# Tuning a minibinder against an SMI1/KNR4 family protein

Our target is an SMI1/KNR4 family protein.

Target sequence: MTDLIRAWERIEAWLREHQCTSALSSLHPPASEEAVQSLQDALAYPLHPDLLQWLSIHGGAPLYRAPVWPGGHVPYDVDVLAGGPEYMEEMLEEFSEQRAEDPEHWAQDPWADPLWLPVAGTNTGESLLVDHRPGDTYGSVIEVDYEGNEVTAVRWRSLGEMVRLMAESLESGLPMPYSNQYVRVPRLDEGPPRSLDWKLEKVENQG

Starting binder: MKKKKYFFVVEFENGEKRIYPFNPLDYLSLYLYALMIKYLEKEGKNFSAYVIIKDEDGNEKKIFILKK

Here is the predicted structure of the unmutated complex.
Amino acid sequence: MTDLIRAWERIEAWLREHQCTSALSSLHPPASEEAVQSLQDALAYPLHPDLLQWLSIHGGAPLYRAPVWPGGHVPYDVDVLAGGPEYMEEMLEEFSEQRAEDPEHWAQDPWADPLWLPVAGTNTGESLLVDHRPGDTYGSVIEVDYEGNEVTAVRWRSLGEMVRLMAESLESGLPMPYSNQYVRVPRLDEGPPRSLDWKLEKVENQG
Amino acid sequence: MKKKKYFFVVEFENGEKRIYPFNPLDYLSLYLYALMIKYLEKEGKNFSAYVIIKDEDGNEKKIFILKK
Repeated sequence: MTDLIRAWERIEAWLREHQCTSALSSLHPPASEEAVQSLQDALAYPLHPDLLQWLSIHGGAPLYRAPVWPGGHVPYDVDVLAGGPEYMEEMLEEFSEQRAEDPEHWAQDPWADPLWLPVAGTNTGESLLVDHRPGDTYGSVIEVDYEGNEVTAVRWRSLGEMVRLMAESLESGLPMPYSNQYVRVPRLDEGPPRSLDWKLEKVENQG
Repeated sequence: MKKKKYFFVVEFENGEKRIYPFNPLDYLSLYLYALMIKYLEKEGKNFSAYVIIKDEDGNEKKIFILKK
């Protein structure tokens, strides 16, 4: 229950020790009970417990600020998340004619599930999602890339696992798991203030 | 059926554009672009958001989602 929270405390201690304070200052305070309830009310399914733990620490961050999540992802602002579903429905209506005009074209590219909740994003079009489908994949962290490369890839079994692996990697200096072919290696850029970057490296380059 | 290409565009007042692929049948695509618009509004940015539809002959149609 508190595993994600304690792992995040380790990450924050590490960031402060290494002069990486800009990312910490950009994170919002804990989400209010009202903000979490608004997000919950906007969804047709209960929020995953790991997300509740995360939101109890921070209510996300402003867009494109110095992120600490792997791959340059910024965790989404809780109020933005709460407003997303209604605005998405408005966009669906706006494009209803186009959707009806060419249904076979769009049926060729279904790669998303309504129970996948976006939870973080980058300034280059990637996003992290939490899978809310009941069953074996529940809680999985999925990464999508809109720029024509990979459509979806399961990265971690849960958000809690992602955060734990981040903390272990920072403290040891060793890479964190990412995919069969790549790992994420923590690197500090020059400051001030310093920033943390999770560099993508091939597994083969490790001896 | 003829294949059309759809692009989601955010254009800022300084002329900068961010262009993304768009699929109106894909809930995630619509959701992420909706989140991006809400984010930019919350941060007080001045921008327009629209979709460009290109057909096989190169003709373009623009559908505004938000004008600044």

Every structure and binding effect we discuss is computed, not measured.

## Step 1: D26K

We begin in a binder loop, where D26 only grazes the target's A112. The D26K variant is predicted to bind more strongly than the starting design, so we keep it.

The lysine brushes target H105, W106, D109 and G148, while binder L25 gains contact with target D102 and H105. No new salt bridge appears, but a positive charge plausibly suits this acidic neighborhood better than a negative one.

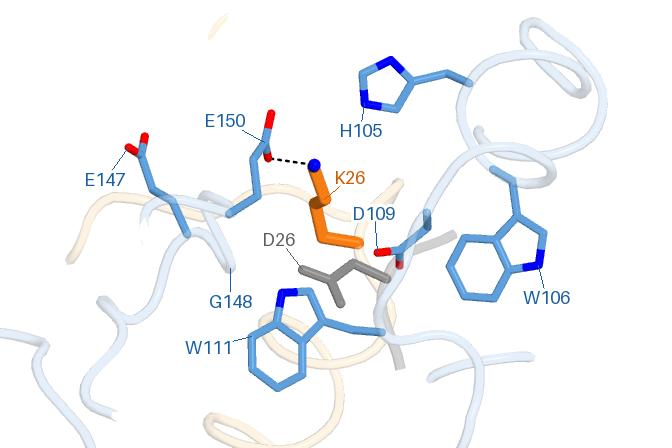
D26K near target H105, W106, D109 and G148, with the old side chain gray, the new one orange and target residues blue. In every panel, a dashed line is a polar contact in that particular model; the text follows the consensus of the predictions, so the two can differ.

## Step 2: F22L/L32F/A34S

Binder F22, in a loop, rests on target M91 and F95. On the binder's helix, L32 meets target P118, S127 and Y146, and A34 meets Y87. The model says F22L/L32F/A34S greatly weakens the interface, and we discard it.

No reliable bound arrangement emerges. Lost packing at 22, crowding at 32 or polarity at 34 could each be responsible.

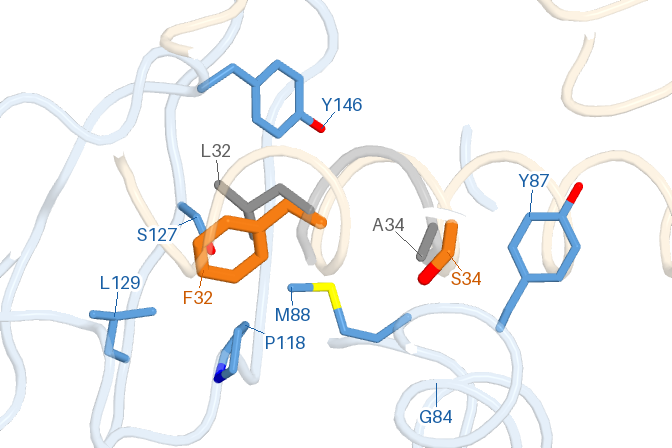
L32F and A34S, overlaid on the earlier pose, with target Y87, P118, S127 and Y146.

## Step 3: Y31G

The helix's Y31 lies against target G84, P85, M88 and P118. Predicted binding deteriorates sharply after Y31G, so the tyrosine stays.

The model cannot place this variant with confidence. Glycine probably costs us twice, removing a broad packing surface and making the helix less stable.

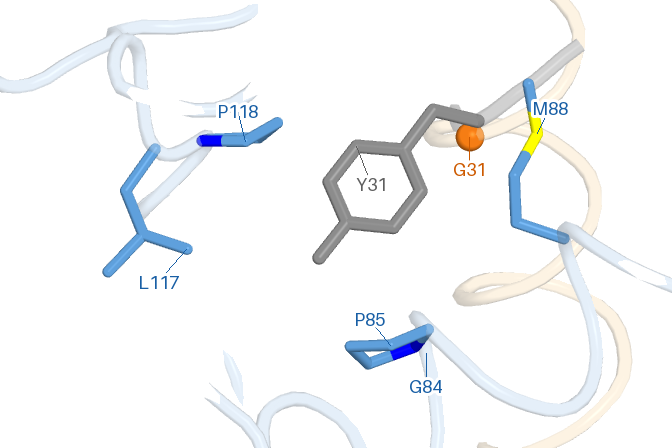
Y31G, overlaid on the earlier pose, with target G84, P85, M88 and P118.

## Step 4: K4Y/Y20F

Binder K4, in a loop, just reaches target E101, and Y20, on the second strand, packs against target Y146. K4Y/Y20F comes out of the prediction as likely a looser binder than the best design so far, and we drop it.

Y4 skims target D102 and H105, and F20 skims Y64, N123 and T124. The packing against Y146 is gone, and binder L25 loses target R99 and D102. Those losses may explain the result, but this step cannot separate the swaps.

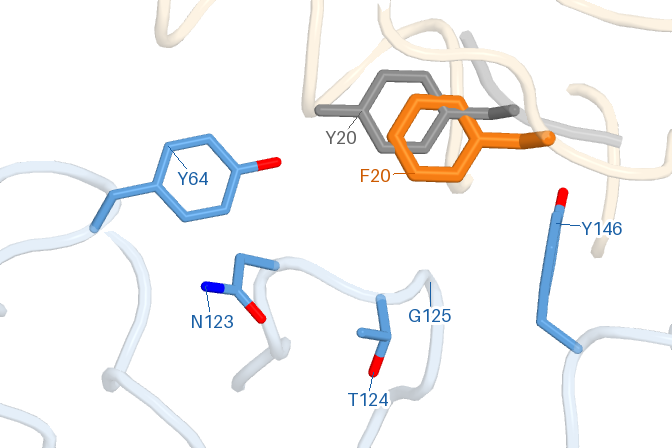
Y20F with target Y64, N123, T124 and Y146.

## Step 5: Y20E/S29Y/E43R

Binder Y20 leans on target Y146, which the helix's S29 touches lightly. Farther along the helix, E43 hydrogen-bonds to the backbone of target L63. Under Y20E/S29Y/E43R, predicted binding is far worse, and we keep none of them.

There is no trustworthy complex to inspect. Added charge at 20, bulk at 29 and charge reversal at 43 are all suspects.

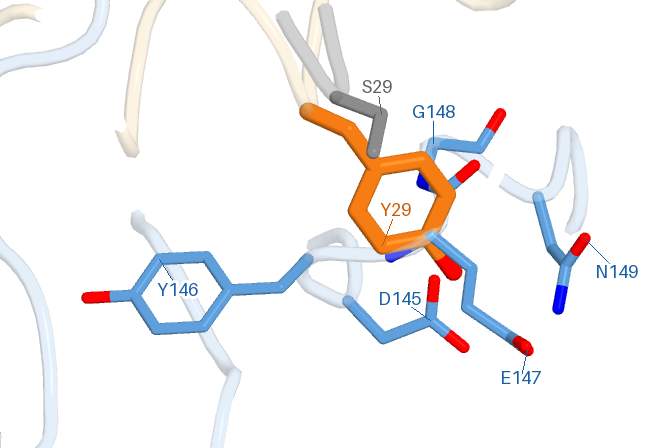
S29Y, overlaid on the earlier pose, with target D145, Y146 and E147.

## Step 6: L30E

On the binder's helix, L30 sits among target M88, M91, L92, F95 and W106. L30E is expected to make a much poorer binder than the best design so far, so leucine stays.

Again the model finds no convincing fit. Burying a carboxylate here would strip away its water without offering a compensating charge, which is the probable cost.

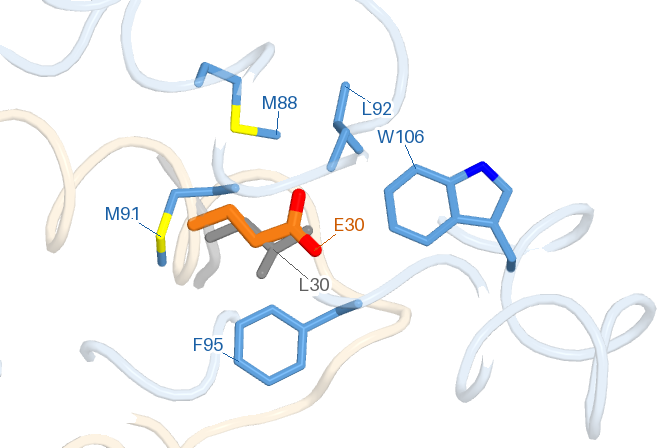
L30E, overlaid on the earlier pose, with target M88, M91, L92, F95 and W106.

## Step 7: L32W/L35A

These binder leucines are a helical turn apart. L32 contacts target P118, S127 and Y146, and L35 contacts Y76, V80 and P118. The L32W/L35A variant is predicted to bind more weakly than the best design so far, and we set it aside.

The tryptophan lies instead against target L63, Y76 and G121 through N123, while the alanine retains only Y76. Neither reaches P118, which suggests that extra bulk elsewhere does not replace the leucines' fit.

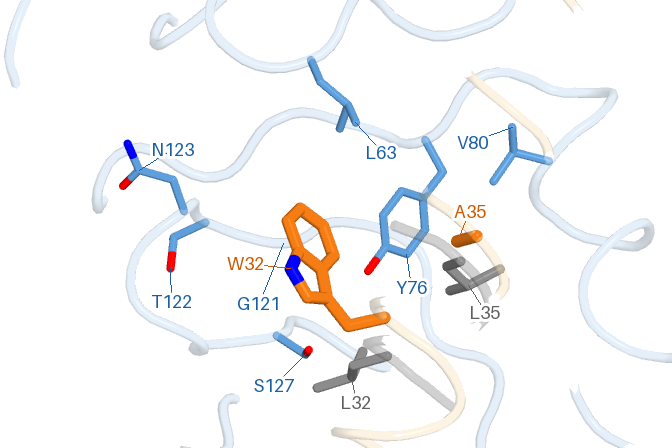
L32W/L35A with target L63, Y76, V80, T122 and S127.

## Step 8: A34L

Back to binder A34, resting against target Y87. The model says A34L leaves the interface about as strong as before, so we stay with alanine.

Leucine adds target M88 and M91, but binder L30, I37 and I65 lose touch with target W106, Y87 and F95, respectively. There seems to be room, with gains and losses roughly cancelling.

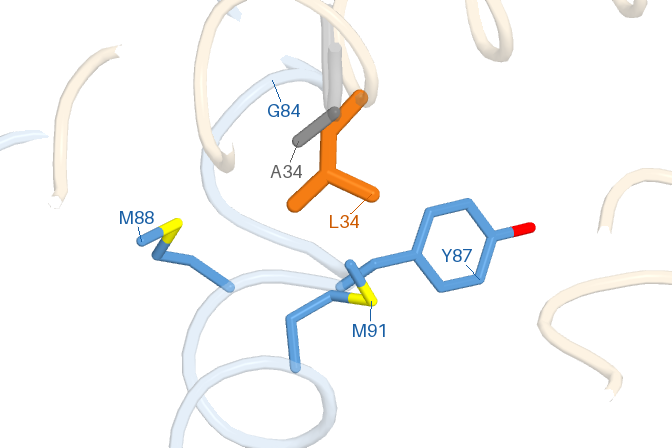
A34L with target Y87, M88 and M91.

## Step 9: M36N/Y39Q

On the helix, M36 barely reaches target Y146. Binder Y39 packs against target P62, L63, Y76, D77 and V80 and hydrogen-bonds to the backbone of A61 and D77. Predicted binding improves greatly after M36N/Y39Q, and this becomes the best design so far.

N36 contacts target L63 and hydrogen-bonds to Y76. Q39 preserves the backbone bonds and adds one to the side chain of D77. Amides both donate and accept hydrogen bonds, which probably suits this polar patch, though the credit belongs to the pair.

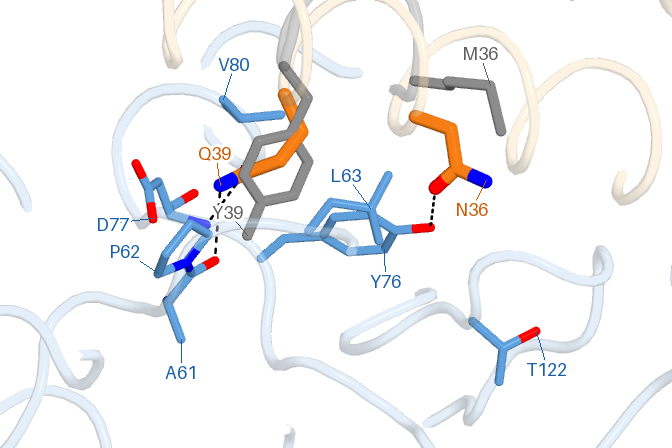
M36N/Y39Q with target A61, L63, Y76 and D77.

## Step 10: K45Y

Binder K45, in the loop after the helix, has no steady partner on the target. K45Y comes out of the prediction as likely on par with the best design so far, and we leave it behind.

The ring only grazes target Y64, apparently too lightly to matter.

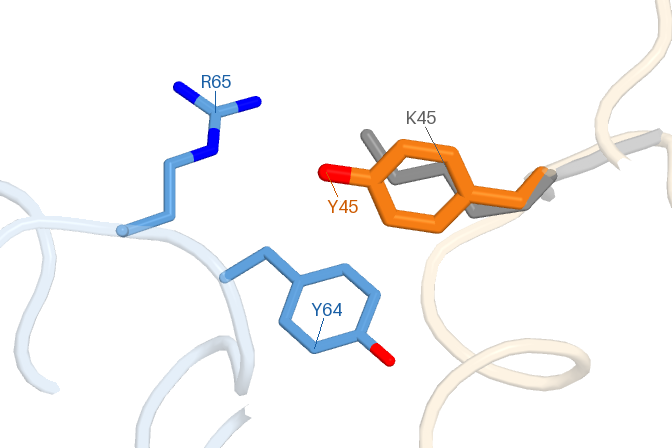
K45Y with target Y64 and R65.

## Step 11: K42G

The helix's K42 forms salt bridges with target D77 and D79. Under K42G, predicted binding is far worse, so we retain the lysine.

No dependable complex is predicted. Glycine cannot pair with those aspartates and may also fray the helix, and we cannot tell these effects apart.

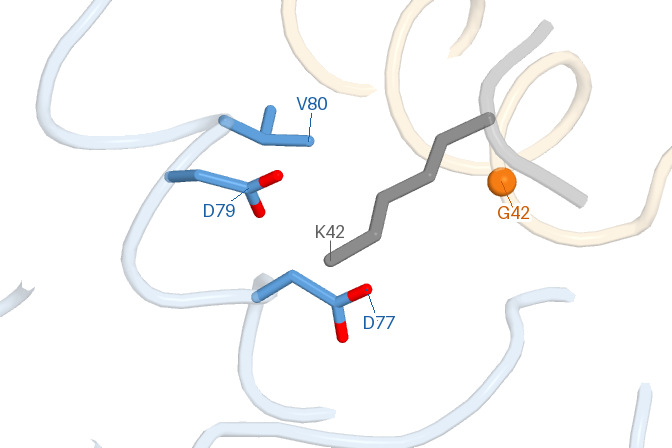
K42G, overlaid on the earlier pose, with target D77, D79 and V80.

## Step 12: K4Y

Now we take K4Y alone. In the current design, binder K4 forms a salt bridge with target E101. The variant is expected to be on par with the best design so far, and we keep K4.

The tyrosine hardly touches E101, so that bridge appears dispensable. This points toward Y20F as the trouble in step 4, although the binder has changed since then.

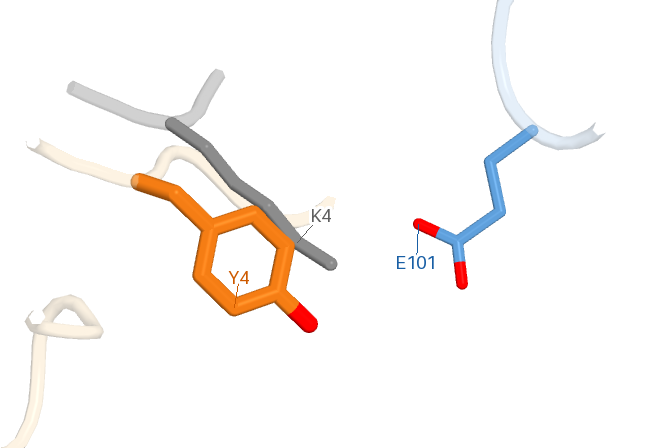
K4Y with target E101.

## Step 13: Y27F/Y31F

Near the start of the helix, Y27 contacts target M88, W106 and A112, and its backbone hydrogen-bonds to D109. Binder Y31 contacts target G84, M88 and P118. The Y27F/Y31F variant is predicted to bind more weakly than the best design so far, so we pass on it.

Both rings keep those contacts, and F27 adds target W111. Elsewhere, binder Y20 loses a hydrogen bond to target Y64, and binder N36 loses its packing on L63. The local contacts do not explain why removing the hydroxyls hurts.

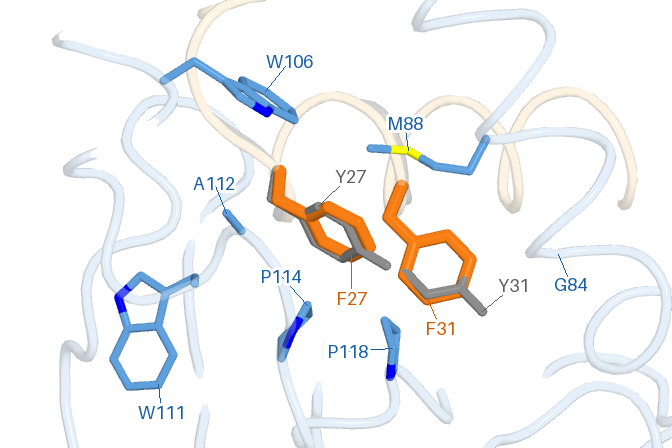
Y27F/Y31F with target M88, W106, W111 and P118.

## Step 14: L30V

Binder L30 now touches target M88, M91, F95 and W106. The model says L30V weakens the interface, and leucine stays.

Valine reaches only target M91 and L92. Taken with L30E, this suggests the site needs both nonpolar character and reach. Valine's branching is also less comfortable in a helix.

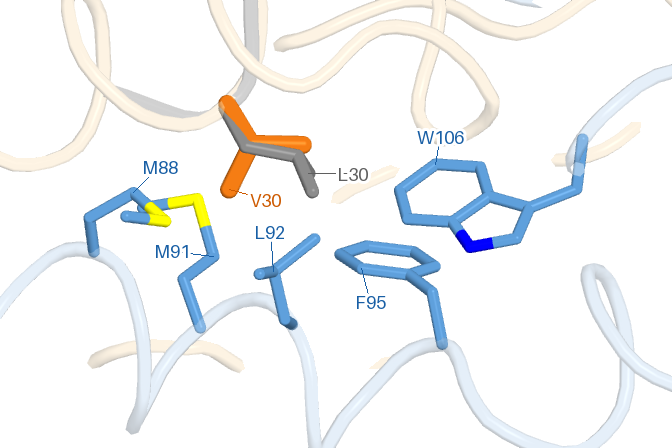
L30V with target M88, M91, L92, F95 and W106.

## Step 15: Y20M/Y27R/E43D

Binder Y20 now hydrogen-bonds to target Y64 and the backbone of N123. Binder Y27 lies against target M88, W106 and A112, and binder E43 contacts target P62 and bonds to the L63 backbone. Predicted binding improves after Y20M/Y27R/E43D, and we keep all three.

R27 packs against target M88, W106 and W111, hydrogen-bonds to the W106 backbone and forms a salt bridge with D109. D43 preserves the L63 bond, while M20 makes only glancing contact, so tyrosine is apparently not essential there. Arginine's mix of packing and charge is a plausible source of the gain, but it is never tested alone.

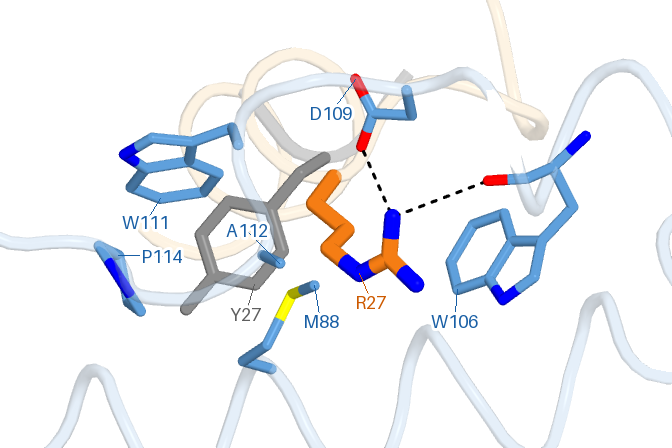
Y27R with target M88, W106, D109 and W111.

## What this target wants

The best design overall carries D26K, M36N/Y39Q and Y20M/Y27R/E43D. It has a confidently modelled interface and is predicted to bind far better than the start.

Final binder: MKKKKYFFVVEFENGEKRIMPFNPLKRLSLYLYALNIKQLEKDGKNFSAYVIIKDEDGNEKKIFILKK

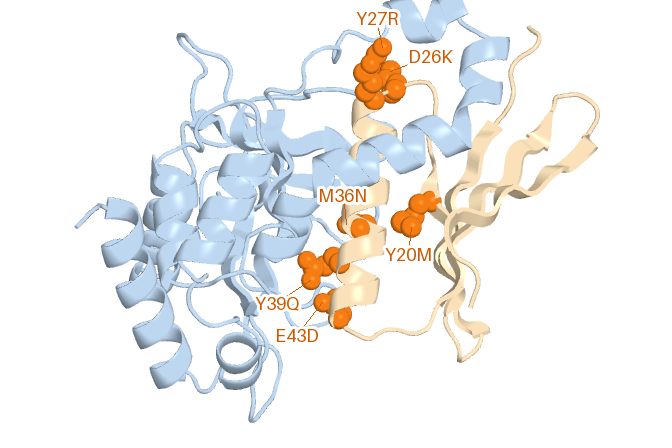
The final complex, with the target pale blue, the binder pale orange and side chains that differ from the start as orange spheres.

The predictions favor a binder helix with a nonpolar middle and polar ends. In the middle, they favor leucine at 30 against target M88, M91, F95 and W106, and tyrosine at 31 against M88 and P118. Leucines at 32 and 35 also cover P118, though their evidence comes from combined swaps.

At one end, they favor positive side chains at binder 26 and 27, near target D109. At the other, they favor amides at 36 and 39 for target Y76 and D77, with lysine at 42 for D77 and D79. Binder positions 4 and 45 tolerate tyrosine, and 34 tolerates leucine, without predicted gain.

What they disfavor is a negative charge or a shorter side chain at 30, glycine at 31 or 42, and, more tentatively, a large aromatic ring at 32.